Researcher: An arginine on a helix of the target, a DUF1830 domain-containing protein from Chroococcaceae, reaches into the light chain of this antibody Fv.

The target sequence is MDFPDDFQPRQIVYLENNNQRLYAEVIQVVDSRQMCWVRPLILVTFPSDPSVTFEQLPSVTDLRSTADLFWHSTLFRPALDTEVIPFLVGQTATEPSVETNPIDIAQLNQFVRRVWQAYQDAQRVKFES

The starting design is VH: EVQLVESGGGLVQPGGSLRLSCAASGFTFDDYNMNWVRQAPGKGLEWVSYINIIGDTIYYADSVKGRFTISRDNAKNSLYLQMNSLRAEDTAVYYCARLEYGEPFSVYFDHWGQGTLVTVSS VL: DIQLTQSPSSLSASVGDRVTITCQASQDISTSLNWYQQKPGKAPKLLIYDADKLQTGVPSRFSGSGSGTDFTFTISSLQPEDIATYYCQQSYDYNRLTFGGGTKVEIK

This is the structural model for those sequences.
């Protein structure tokens, strides 16, 4: 059982699937349930082809106006503040939307479900092999 | 046992104010986002407001935005709804509801109080 | 707002009948749809979450299905205690949760 018992409020964490990372801020850890509340910050999509990284910057979707996530602590990884600050500066230079964009909600929901599907697939392979 | 007990409902004239309370027990209140949901007599359910576990993220239905204020006091295990500028269409049973998360990442109301009736009579 | 349209608004059926209620969303909500039962004078009770998952303690005659915009709730064999109003509720946009209009189920 992987239980990351060192997450703290205000720490930056991420979920990862393929070439995407959802960075979020920890609001509270609920140890008794092995869950944590996180506030989405950004969804970063990295280029798929590393040979062209000079000319293709990661794309960033600002998710700060969506909604908090309450999910399994073991799905998150710790991130350094330095991983996130460059992306947030770029977002703050653009005026954020006052209202939640339906496309942003869709991207968050789709990403979270892909993370869950990948986790379930990995567990199924362990049992079936 | 999870319990949610609403209070503070009553009869009030249009334009008046009323403050609802919800006392929580049998669970760690600080671990749950909380909501108000209302039901006008003979009508369906209408979500009213949401507040997250620390009280820093709040949402309102358009029909109440600017008139209602949700708050919570985690030290007292209590949820509140301050209702101002009340209208006849605010007449309803008001429920306190606990928001739970399911998988894959979905939310639902897993526990509800008994409700408290607010009547706005012109 | 995501609007949910339940059909029918009411129905009558005999004990033992299969009962089907539909819920149509105004946009794709994946599987983010829940079903609640509300008996007269009582608070709602969750039956089904995430389209097809049965809440603990709920009898197996209740089921749900669907994804995208079209969802179905089924009682496989109606019992007298199932007299209630049933509501669907979307959680895809939980900044603005919305309910369907309800379906009243009665026994003939």

Modeller: That is target R113, which meets light T31, S32 and D50, numbering sequentially along each chain. Every structure here is computed, and every binding outcome is inferred from those structures rather than measured.

Researcher: Will heavy I53V with light Y94L let the binder engage the target more strongly?

Modeller: Yes, more strongly, by prediction, and this becomes the baseline. In CDR-H2, the shorter valine gives up target I27 but still rests against Q28 and W37. In CDR-L3, leucine covers target A67 as tyrosine did. Heavy D30 and light N95 gain hydrogen bonds to the target, while light Y92 loses some contact. Smaller side chains may let the loops settle differently, though neither mutation can be credited alone.

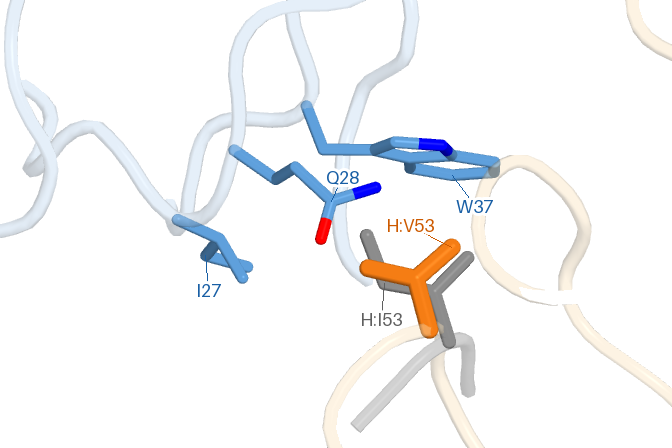
Heavy I53V beside target I27, Q28 and W37, with the old side chain gray, the new one orange and target residues blue. Here and below, any dashes link polar atoms that lie close in one sampled model; the discussion ignores those that don't recur across predictions.

Researcher: Would heavy Y101V with light S30W/S32Q/Y92Q help or hurt the interaction?

Modeller: Hurt, and badly, the prediction says. No reliable pose emerges, so the baseline stays. The mutations replace the heavy Y101 ring against target W37 and F70, the light serines near target R113, and the light Y92 ring against target I105 and N109. Any of these could be responsible.

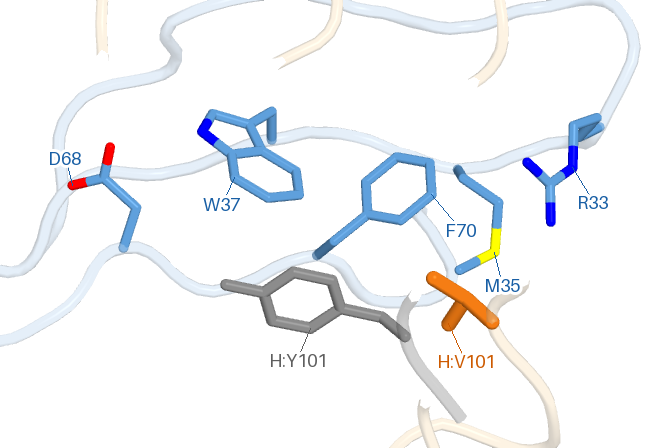
Heavy Y101V with target R33, M35, W37, D68 and F70.

Researcher: Does light Y92K alone weaken the interaction?

Modeller: Yes, it is predicted to weaken it greatly, and is dropped. Tyrosine lies along the target helix at I105 and N109, whereas the lysine variant cannot be placed with confidence. A flexible positive side chain may suit this partly nonpolar patch poorly, especially with R113 on the same helix.

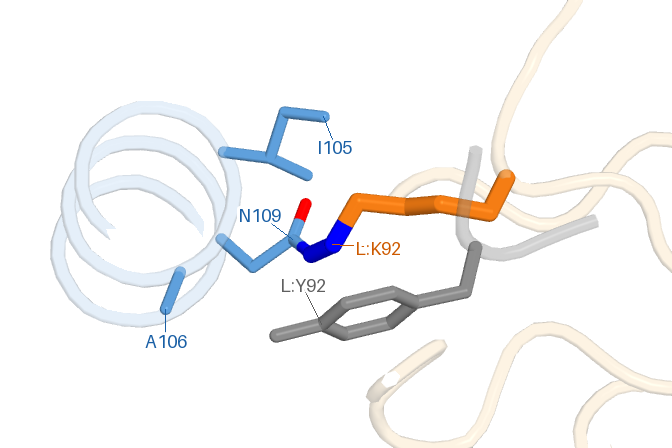
Light Y92K with target I105, A106 and N109.

Researcher: Assume heavy F105H is introduced. Is binding predicted to drop?

Modeller: No, it's predicted to rise, and the mutation is kept. This CDR-H3 phenylalanine touches target L69, N109 and V112; histidine sits against V112 and R113. A smaller, polar ring plausibly suits a helix face that mixes polar and nonpolar groups.

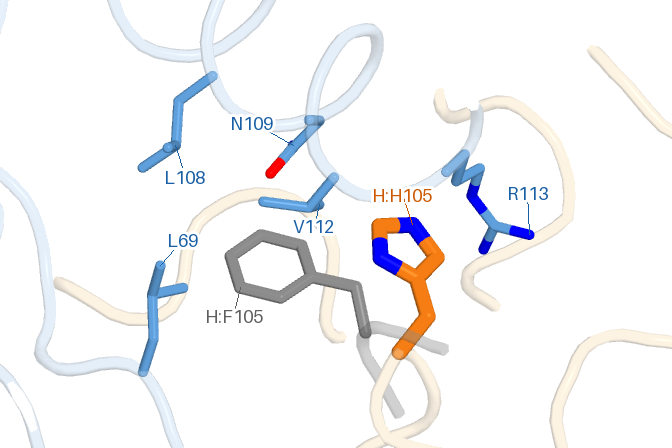
Heavy F105H among target L69, L108, N109, V112 and R113.

Researcher: Does binding get worse or better with heavy P104L?

Modeller: Much worse, most likely, according to the prediction, so proline stays. It rests against target W116, and with leucine there is no dependable pose. Leucine may be too bulky, or CDR-H3 may need proline's rigidity.

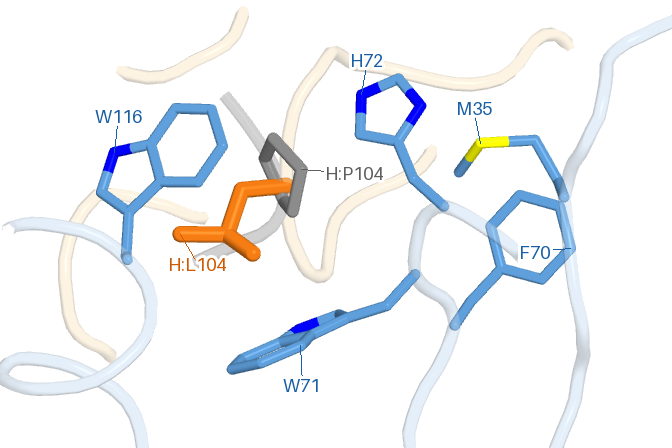
Heavy P104L with target M35, F70, W71, H72 and W116.

Researcher: Weaker or stronger: the binder with heavy N33Y/I54T/D56H and light Y92A?

Modeller: Far weaker, as modelled, and none is kept. In the baseline, heavy N33 meets target W37, heavy I54 meets target I27, and heavy D56 forms a salt bridge with target R39. The variant removes that negative charge along with the light Y92 ring, but its placement is too uncertain to show which change matters.

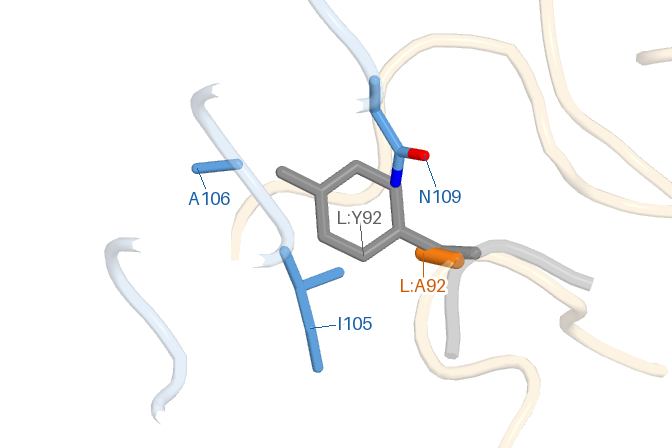
Light Y92A, laid onto the earlier design's pose, with target I105, A106 and N109.

Researcher: Will heavy T57N let the binder engage more strongly?

Modeller: No, about as strongly, by prediction, so the baseline holds. This CDR-H2 threonine only grazes target R39 and D68. Asparagine hydrogen bonds to target D68 and the T66 backbone, and heavy Y50 and N52 gain contacts too. Those additions don't explain the level result, although exposed hydrogen bonds often merely replace bonds to water.

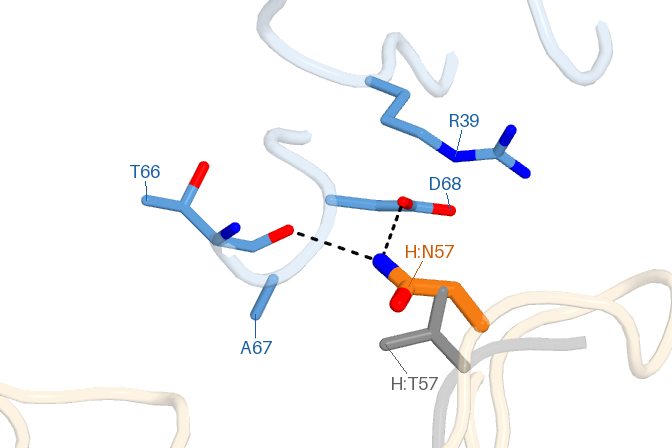
Heavy T57N with target R39, T66, A67 and D68.

Researcher: Would light Y92L help or hurt?

Modeller: It is expected to hurt, and tyrosine stays. Leucine touches target I105 and A106, but loses tyrosine's packing and backbone hydrogen bond with target N109. Light S32 also loses its bond to target R113, and new bonds from heavy E103 and H105 apparently don't compensate. Nonpolar contact alone seems insufficient here.

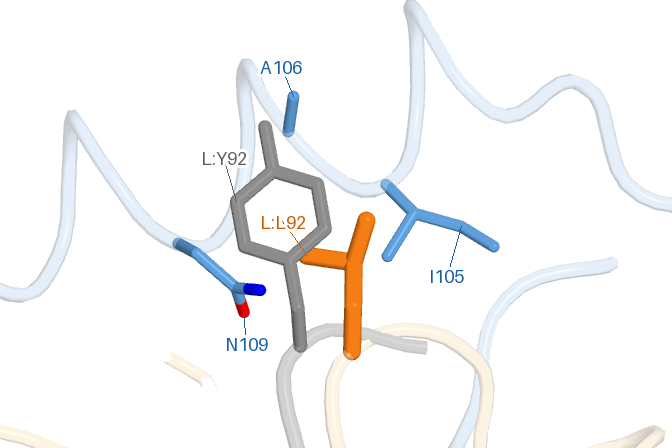
Light Y92L beside target I105, A106 and N109.

Researcher: Does heavy D31Q with light S30D/Y92S/L94Q weaken the interaction?

Modeller: No, the predicted interaction tightens, and all four enter the baseline. Light D30 forms a salt bridge with target R113, which serine scarcely reached. Light S92 gives up the ring's packing but hydrogen bonds to target N109 through both backbone and side chain. In CDR-H1, heavy Q31 keeps target V30 and W37 while losing the bond to Q28, and light Q94 only brushes target A67 and D68. Heavy Y101 also shifts from target W37 to M35 and W71. Better polar pairing along the helix is a plausible cause, but no mutation is isolated here.

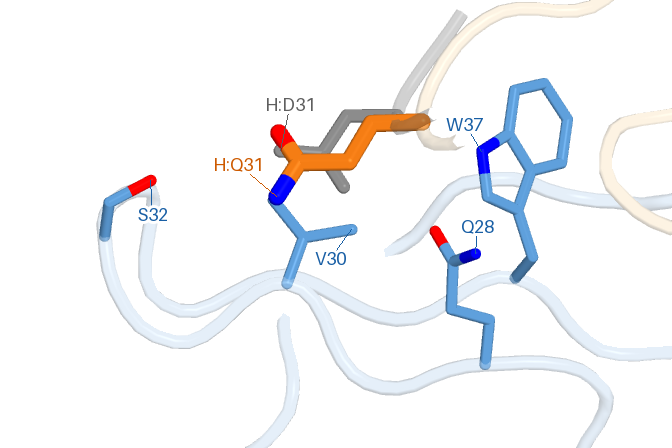
Heavy D31Q with target Q28, V30, S32 and W37.

Researcher: Suppose heavy T57D/Y59D/P104A and light Q27R go in. Is binding predicted to drop?

Modeller: Yes, predicted to drop, so the baseline stands. Heavy D57 and the existing heavy D56 both end up near target D68, suggesting repulsion between acids. Heavy D59 loses tyrosine's faint contact, and heavy H105 comes off target R113. Heavy A104 still meets target W116, and light R27 settles against target P102, evidently without rescuing the variant.

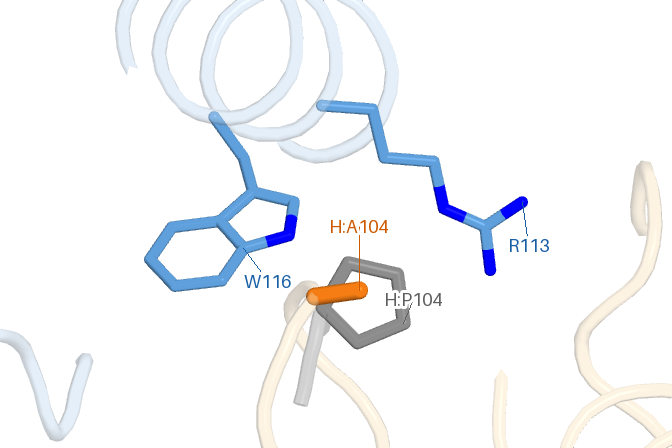
Heavy P104A with target R113 and W116.

Researcher: Does binding get worse or better with the reversion light S92Y?

Modeller: Most likely neither, as computed, and serine stays. Tyrosine trades the side-chain hydrogen bond for packing along target I105, A106 and N109, keeping the backbone bond. That suggests serine alone does not account for the earlier gain.

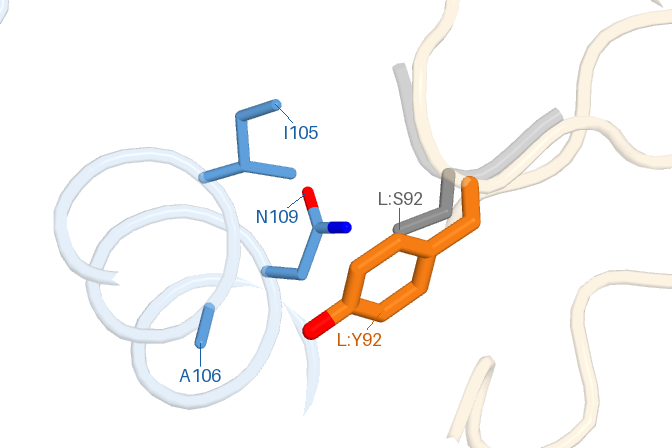
Light S92Y with target I105, A106 and N109.

Researcher: Weaker or stronger: heavy P104V with light S32T/D93I/R96S?

Modeller: Much weaker in the prediction, and it is set aside. Heavy V104 leans on target R113 instead of W116, and heavy E103 leaves W116 too. Light T32 loses serine's bond to target R113. Light I93 keeps target I105, while light S96 loses a marginal touch on target V98. Uncovering the tryptophan and losing the arginine bond are both plausible causes.

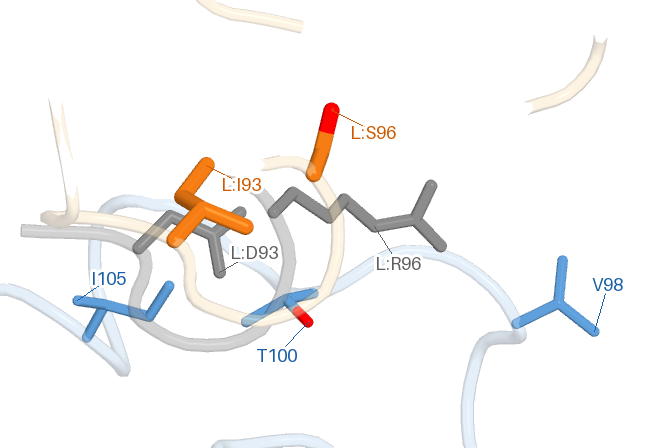
Light D93I/R96S with target V98, T100 and I105.

Researcher: Will light S92Y/N95R make the binder engage more strongly?

Modeller: No, about as strongly, as modelled, so neither is kept. Tyrosine again lies along the helix. Arginine retains asparagine's contacts with target S65 and A67 and adds T66 and T100, but light D30 loses its salt bridge to target R113. The gains and losses may cancel.

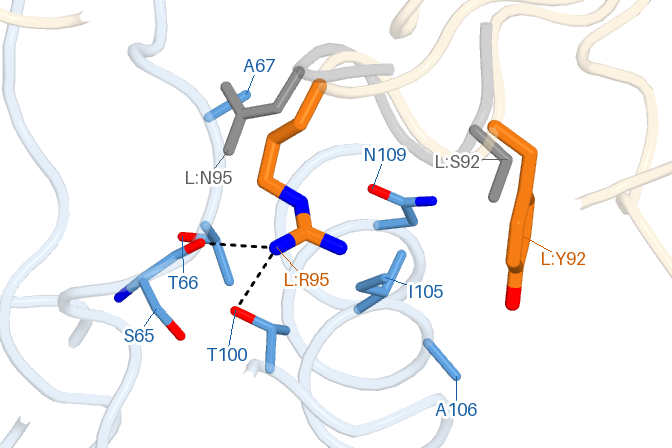
Light S92Y/N95R with target S65, T66, A67, T100, I105, A106 and N109.

Researcher: Would heavy D30S/N33I help or hurt?

Modeller: Neither, really, by prediction, and the baseline is unchanged. Heavy position 30 bonds to target Q28 through its backbone, which serine does equally, and isoleucine rests on target W37 as asparagine did. These CDR-H1 contacts seem to tolerate either residue.

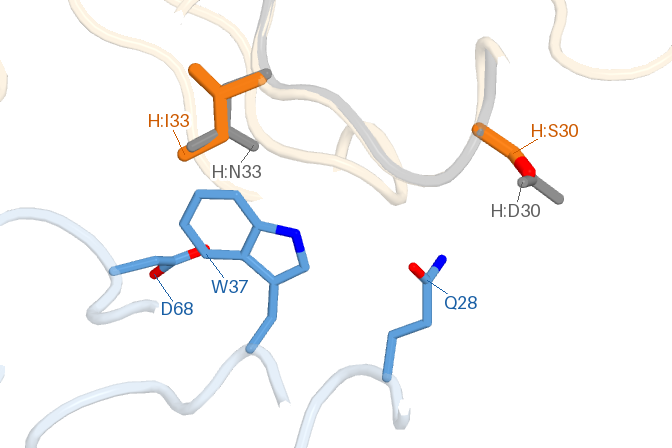
Heavy D30S/N33I with target Q28, W37 and D68.

Researcher: Which design comes out best overall?

Modeller: The one carrying heavy D31Q/I53V/F105H and light S30D/Y92S/Y94Q. It is predicted to bind far better than the start, with a confidently modelled interface.

Its sequence is VH: EVQLVESGGGLVQPGGSLRLSCAASGFTFDQYNMNWVRQAPGKGLEWVSYINVIGDTIYYADSVKGRFTISRDNAKNSLYLQMNSLRAEDTAVYYCARLEYGEPHSVYFDHWGQGTLVTVSS VL: DIQLTQSPSSLSASVGDRVTITCQASQDIDTSLNWYQQKPGKAPKLLIYDADKLQTGVPSRFSGSGSGTDFTFTISSLQPEDIATYYCQQSSDQNRLTFGGGTKVEIK

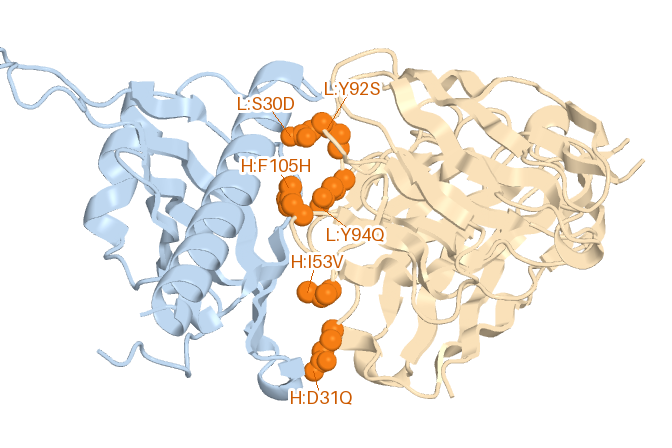
The whole final complex, target pale blue and binder pale orange, with side chains that differ from the start as orange spheres.

Researcher: What does this target want from a binder?

Modeller: The predictions favor polar and acidic partners around target R113, supplied by light D30, T31, S32 and D50, and histidine over phenylalanine at heavy 105. At light 92 they favor serine or tyrosine, which both engage target N109, over leucine and especially lysine.

They also favor keeping heavy P104 against target W116 and avoiding leucine there. With less certainty, since those mutations come in groups, they support an aromatic heavy Y101 by target F70, a compact heavy V53 by target W37, and the heavy D56 salt bridge to target R39, with no further acids near target D68.